Researcher: The target is a DUF6151 family protein from Salinivibrio socompensis: MLVLGRDDMARLAIQCSCGQIMGEIIDAQQSQRCVCFCQDCQSYAQLLGYHTELRPGGGTEILQITPAQLRIYCGRDQLTCAKLSEKGIYRWYAHCCQTPIANTISATIPFVGVNSACYHIDGENEEEIGPCAGMYKGKMRDRRRSKARFILVFLLD

The starting minibinder is: MSVMELLDKITKRIVDVELKGKVPESTGAKVYKELFFLSQDVSGGSYSEEEVKEAVKKILKKVLGEDSEKIFKNTIEKVN

The predicted pose of the binder on its target:
Amino acid sequence: MLVLGRDDMARLAIQCSCGQIMGEIIDAQQSQRCVCFCQDCQSYAQLLGYHTELRPGGGTEILQITPAQLRIYCGRDQLTCAKLSEKGIYRWYAHCCQTPIANTISATIPFVGVNSACYHIDGENEEEIGPCAGMYKGKMRDRRRSKARFILVFLLD
Amino acid sequence: MSVMELLDKITKRIVDVELKGKVPESTGAKVYKELFFLSQDVSGGSYSEEEVKEAVKKILKKVLGEDSEKIFKNTIEKVN
């Protein structure tokens, strides 16, 4: 939900499905919408019961932002985490309703991947935030076939 | 030195200690979560450098108990 009447910055509301976790993404134009087709993201969606909400081909839509852009105002005690492997990324979800919220890597990598299950982009805020094109650094055209390359673009830089 | 640099040093140390089996699994995630929210609160309010250091010590003691000072004493004191 955008803050109407502001001249410079978009804000995008986030919440878990039951509403206990609530917050926002500030400066939402400073973001990248992308889709991850990696096996870990698909397994995580199955674990939480959200695999039927993935994009065609098993894609998880993620809004990539910096940690400073994420504000959680309510329900911080409900935010819990899973790792799918000992050296995997932190995958944060709502304990209360199993809504996936965000993925983080480490304090030294300033990227947060916010899961589209906790925000909504419509026609009005899409003009300010941009279309979902994925994080693409070259001539990549088929995101389903590039699950490993998608991870490398975001995680190894 | 910034709060984010302090978070990085603490997070790396906790992950290392966790991988060696000296603290429970998920200890790093708990510390990361608490320090992330501290960083959010610091950016939204007036916190002195000493208040940040005390808040970090309190978080580490809450999660790690008595071992927090043994592991992190010098790390926290060197934040400018």

Modeller: Every structure and binding change here is a computational prediction, not a measurement.

Researcher: Is the binder's Gln40→Gly mutant predicted to bind worse than the starting design?

Modeller: Yes, worse. Gln40 lies against the target's Arg71 and hydrogen-bonds to its Ile72 backbone. Glycine has no side chain to do either, and the mutant cannot be placed reliably on the target.

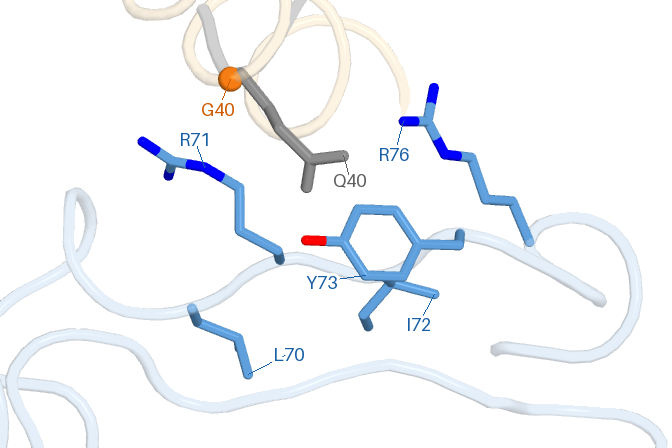
Gln40→Gly overlaid on the earlier pose, with the old side chain gray, the new residue orange, and target residues including Arg71 and Ile72 blue. Only one of the repeated predictions is pictured each time, with dashes for its possible hydrogen bonds; the text goes by what most predictions agree on, which may be fewer bonds.

Researcher: How does the binder's Phe37→Tyr affect recognition of the target?

Modeller: Predicted recognition suffers. Phe37 sits against the target's Ile72, Arg76 and Leu79. The mutant's position is uncertain, but this largely greasy patch may have no place for an added hydroxyl.

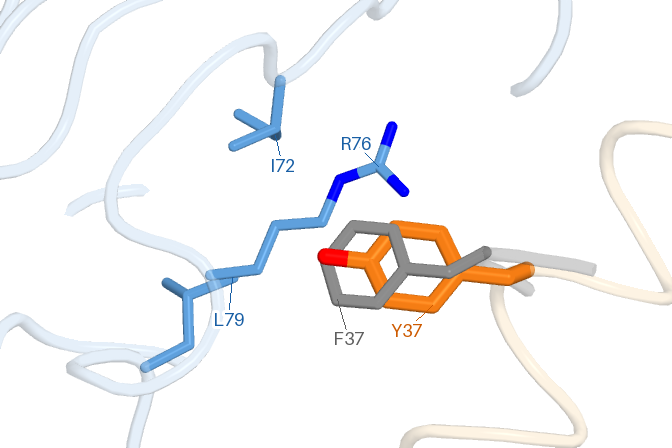
Phe37→Tyr beside the target's Ile72, Arg76 and Leu79.

Researcher: Does the binder's Lys33→Asp retain, exceed or fall short of the running best's binding?

Modeller: It falls short in the prediction, with no dependable binding geometry. Lys33 hydrogen-bonds to the backbone of the target's Arg76 and Leu79 and rests against Leu79 and Trp92. Aspartate is short and negative, and cannot donate those bonds.

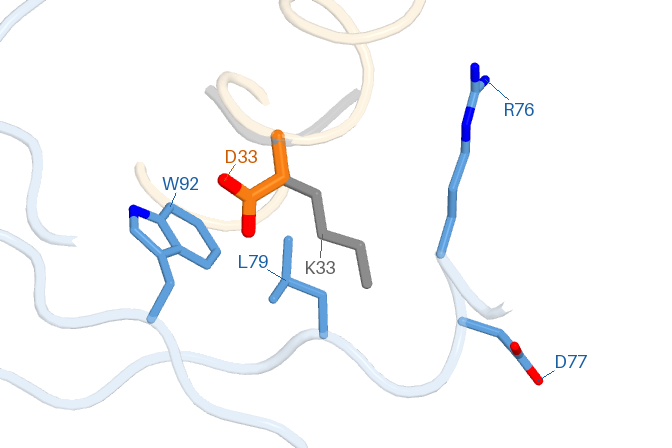
Lys33→Asp overlaid on the earlier pose, near the target's Arg76, Leu79 and Trp92.

Researcher: What is the expected affinity change for Lys33→Arg?

Modeller: A predicted decrease, again without a trustworthy pose. Arginine keeps the positive charge, so the target's backbone carbonyls probably suit lysine's compact amino tip better than a broad, flat guanidinium.

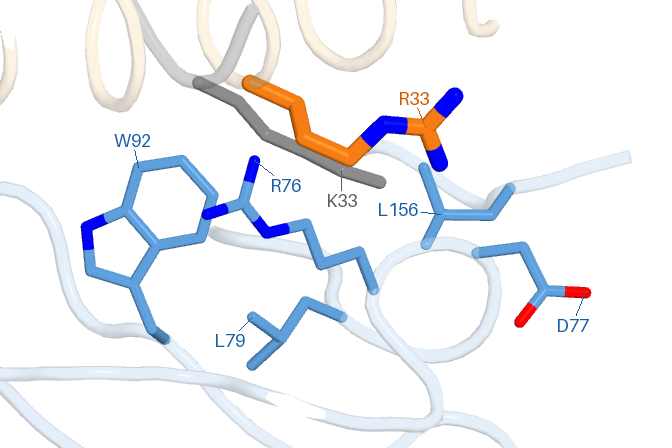
Lys33→Arg near the target's Arg76, Leu79 and Trp92.

Researcher: Evaluate the effect of the binder's Gln40→Pro on affinity.

Modeller: Predicted affinity decreases, and the arrangement is unresolved. Proline cannot supply glutamine's hydrogen bond to the target's Ile72, and it may also distort the binder's second helix.

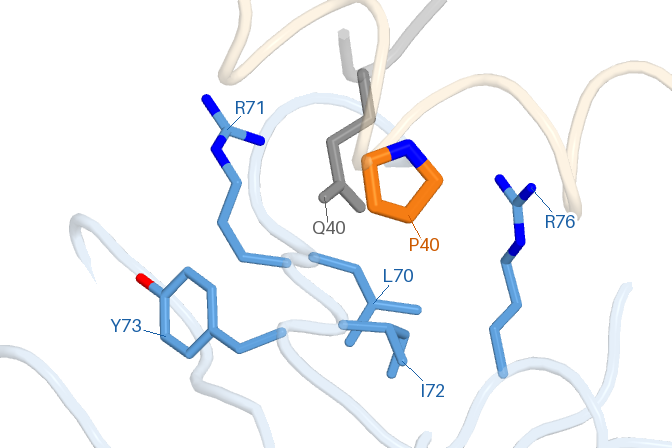
Gln40→Pro near the target's Arg71 and Ile72.

Researcher: Does the binder's Lys33→Tyr impair binding?

Modeller: Yes, modelled binding is impaired, and no convincing complex emerges. A ring could in principle suit the target's Leu79 and Trp92, but it presumably cannot reproduce lysine's bonds to the backbone.

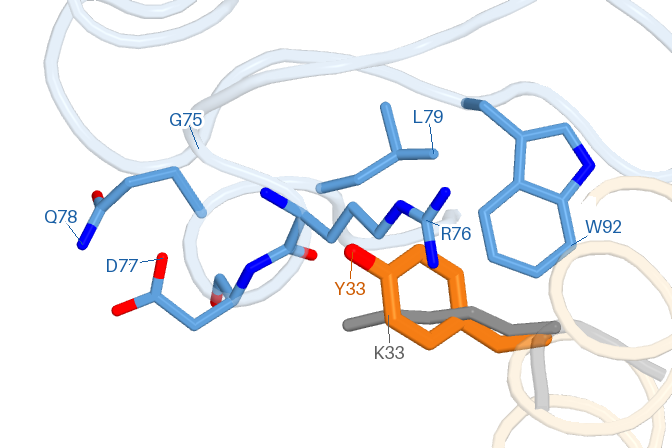
Lys33→Tyr overlaid on the earlier pose, near the target's Arg76, Leu79 and Trp92.

Researcher: Is the binder's Phe36→Arg mutant worse at binding than the running best?

Modeller: Yes, it is predicted to be worse. Phe36 covers the target's Pro67 and Leu70. The mutant's placement is unclear, though burying a charge against these nonpolar residues is likely to be costly.

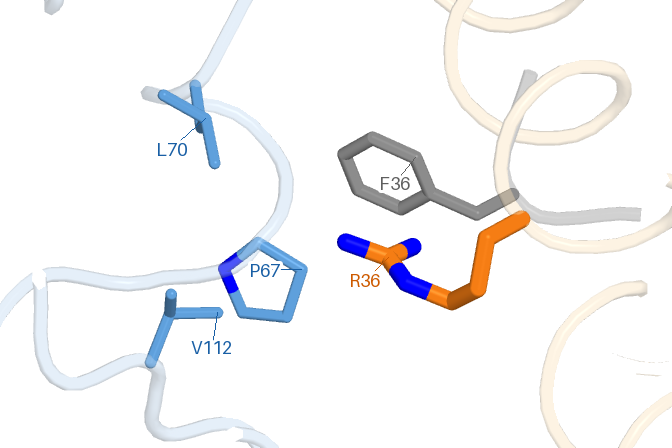
Phe36→Arg near the target's Pro67, Leu70 and Val112.

Researcher: Help me understand what the binder's Gln40→Trp does to recognition.

Modeller: Predicted recognition suffers, with no credible pose. Tryptophan offers more surface, but its rigid bulk probably cannot follow the target's Arg71 and reach the Ile72 backbone as glutamine does.

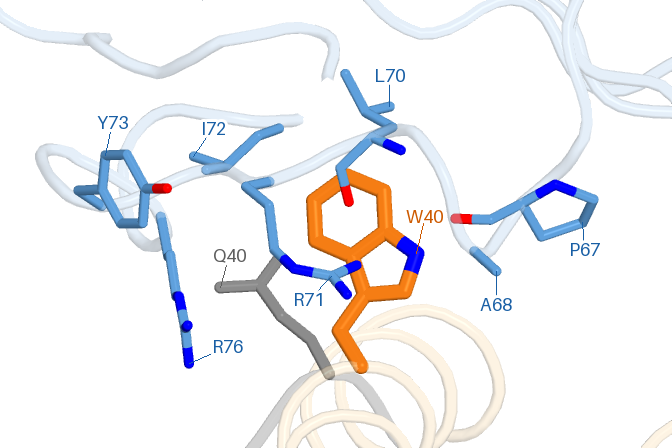
Gln40→Trp overlaid on the earlier pose, near the target's Leu70, Arg71 and Ile72.

Researcher: Does the binder's Phe37→Leu match, exceed or fall short of the running best?

Modeller: Its computed binding falls short, and its position is uncertain. Leucine is hydrophobic too, but may be too small to span the target's Ile72, Arg76 and Leu79. The starting design remains the running best.

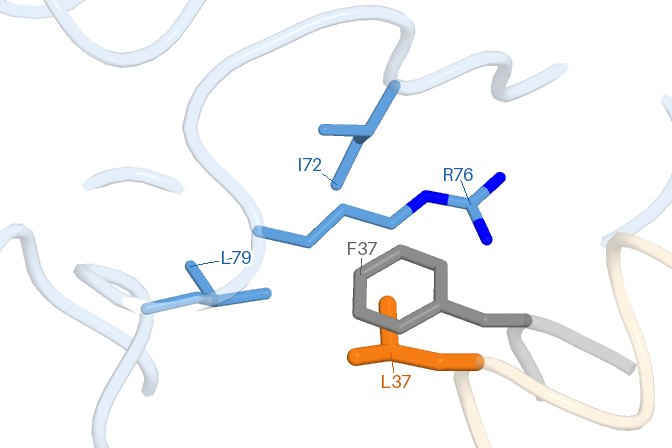
Phe37→Leu beside the target's Ile72, Arg76 and Leu79.

Researcher: What affinity change is expected for Asp8→Phe, in the binder's first helix?

Modeller: A large predicted increase, making this the running best. Asp8 touches the target's Thr108, yet Phe8 makes no consistent target contact. Elsewhere, the binder's Val15 meets the target's Ala107, and its Glu25 forms a salt bridge with the target's Lys83. Binder Tyr32 trades packing against target Thr104 for a hydrogen bond, while binder Ala29 leaves target Cys81. The benefit seems indirect, perhaps from a change in how the binder sits.

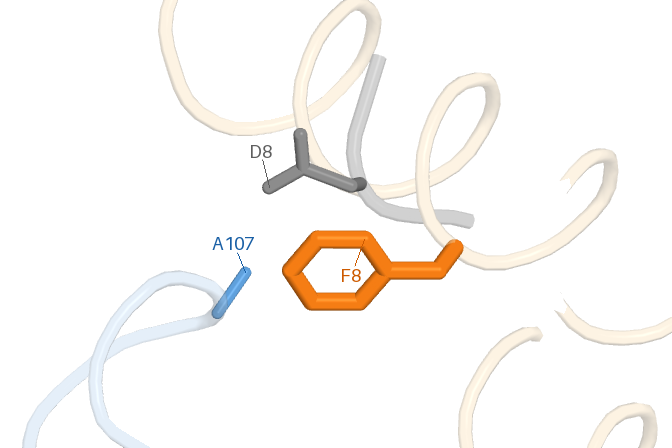
Asp8→Phe near the target's Ala107, with the old binder overlaid on the new pose.

Researcher: With Phe8 in place, evaluate the binder's Lys12→Arg.

Modeller: Predicted affinity increases, so this substitution is carried forward too. Both side chains lie against the target's Thr108. The binder's Asp16 now contacts the target's Ala107 and hydrogen-bonds to the backbone of Ala107 and Thr108, while binder Ser43 loses its bond to target Arg71. Arginine, one helical turn from Asp16, may help position it on that target loop.

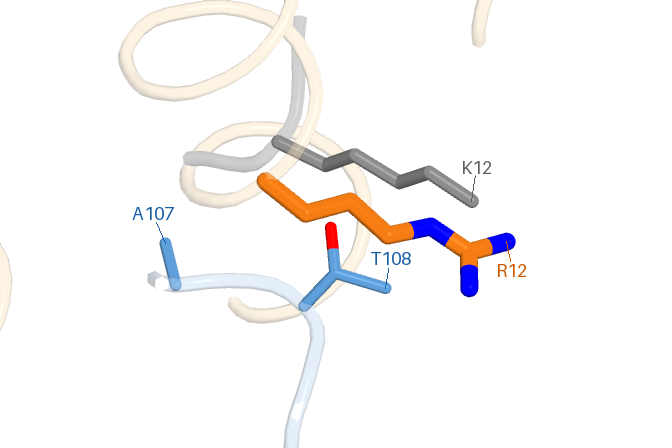
Lys12→Arg beside the target's Ala107 and Thr108.

Researcher: Does the binder's Phe36→Leu impair binding?

Modeller: No, predicted binding is left about the same. Leucine gives up the target's Pro67 and Leu70 and only grazes Trp92. Binder Phe8 reaches target Thr108, while binder Glu25 nears the like-charged target Glu86. Given the arginine result, staying nonpolar may matter more here than having a ring. The running best keeps Phe36.

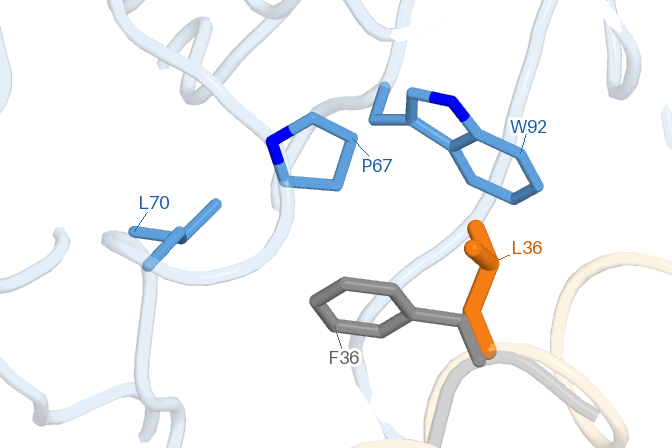
Phe36→Leu near the target's Pro67, Leu70 and Trp92.

Researcher: On this background, is the binder's Phe37→Leu worse than the running best?

Modeller: Yes, far worse in the prediction. Leucine still touches the target's Ile72 and Arg76 but misses Leu79. The binder's Asp16 loses its hold on the target's Ala107 and Thr108, and binder Glu34 approaches the like-charged target Asp157. New contacts from binder Phe36 and Gln40 do not compensate. The full ring seems necessary to seat the binder.

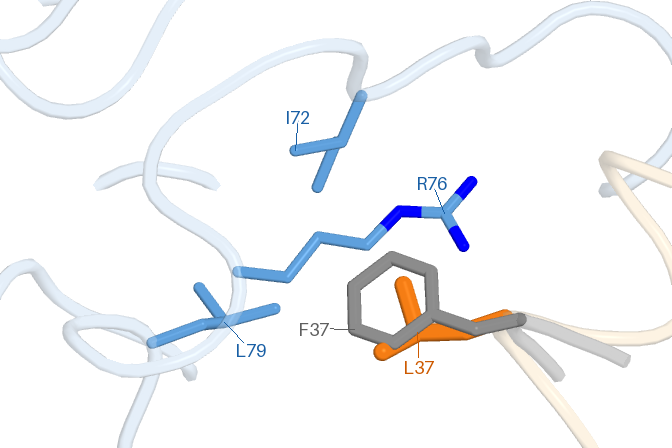
Phe37→Leu with the target's Ile72, Arg76 and Leu79.

Researcher: And how does the binder's Gln40→Gly affect recognition now?

Modeller: Predicted recognition suffers greatly. The hydrogen bond to the target's Ile72 disappears, and glycine merely brushes Pro67, Leu70 and Arg71. Binder Phe36 and Ser43 find new partners, but Asp16 again lets go of the target loop. Losing an anchor at one end may unsettle the other.

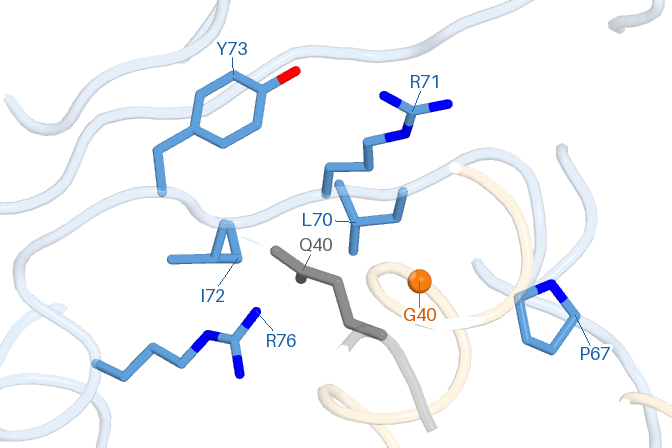
Gln40→Gly near the target's Pro67, Leu70, Arg71 and Ile72.

Researcher: Does Ile76→Met, in the binder's fourth helix, retain, exceed or fall short of the running best's binding?

Modeller: It roughly retains the predicted binding. Neither side chain makes lasting contact with the target, so a neutral result is unsurprising. The substitution is not kept.

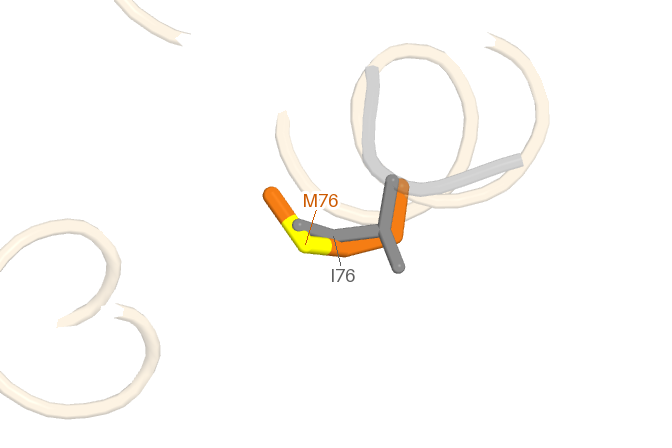
Ile76→Met, with no target residue close enough to be drawn.

Researcher: What is the expected affinity change for the binder's Ala29→Gln?

Modeller: A large predicted decrease. Ala29 nestles against the target's Tyr90 and Phe154, whereas glutamine touches Cys81 and Tyr90. Binder Ser26 also loses target Phe154, and binder Asp16 loses target Ala107. The longer, polar side chain probably prevents a close approach to these rings.

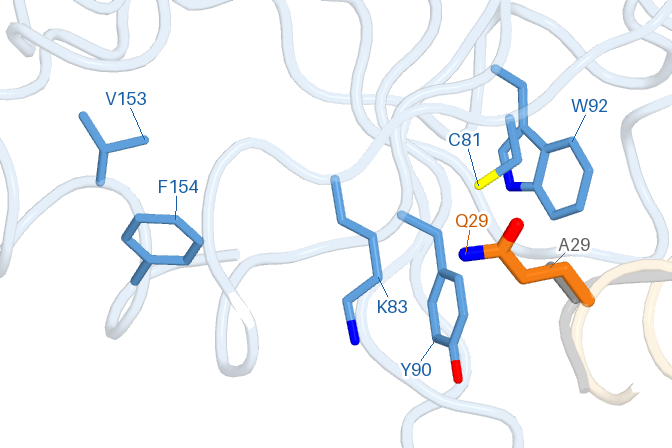
Ala29→Gln near the target's Cys81, Tyr90 and Phe154.

Researcher: Evaluate the effect of the binder's Ser43→Asn.

Modeller: There is no discernible effect on predicted affinity. Both small polar residues only skim the target's Arg71, and a new contact between binder Phe8 and target Thr108 brings no evident benefit. Ser43 stays.

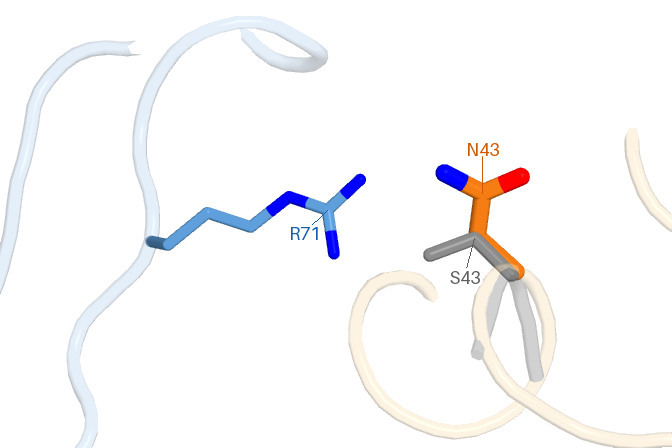
Ser43→Asn beside the target's Arg71.

Researcher: Which design is best overall?

Modeller: The one carrying Asp8→Phe and Lys12→Arg, which has a confidently modelled interface and is predicted to bind far better than the start: MSVMELLFKITRRIVDVELKGKVPESTGAKVYKELFFLSQDVSGGSYSEEEVKEAVKKILKKVLGEDSEKIFKNTIEKVN

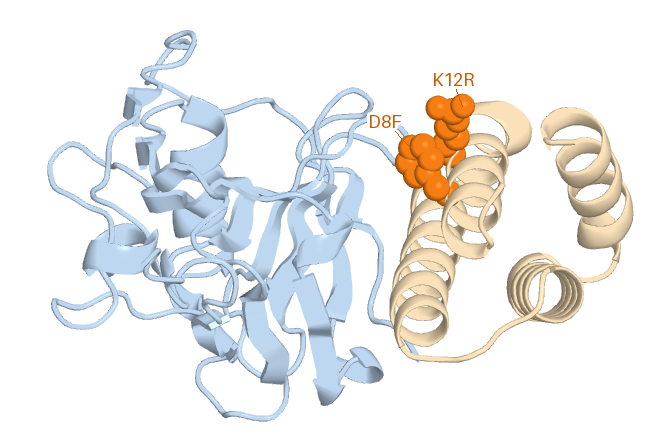
The final complex, with the target pale blue, the binder pale orange, and the Asp8→Phe and Lys12→Arg side chains as orange spheres.

Researcher: What does this target want from a binder?

Modeller: The predictions favor an interface carried by the binder's second helix. That means a small alanine at 29 against the target's Tyr90 and Phe154, lysine at 33 bonding to its Arg76 and Leu79 backbone, phenylalanine at 37 spanning its Ile72, Arg76 and Leu79, and glutamine at 40 reaching its Ile72 backbone. Position 36 accepts phenylalanine or leucine.

On the first helix, they favor Phe8 and Arg12, apparently for indirect reasons, with Asp16 holding the target's Ala107–Thr108 loop. Binder Tyr32 bonds to target Thr104 and Ser106, and binder Glu25 and Asp41 pair with target Lys83 and Arg76, although Asp16 and these three are untested by substitution. Binder positions 43 and 76 tolerate the conservative changes tried.

The predictions argue against a long polar side chain at 29, a positive charge at 36, and replacing Lys33, Phe37 or Gln40. Even close relatives fare worse: arginine at 33, and tyrosine or leucine at 37.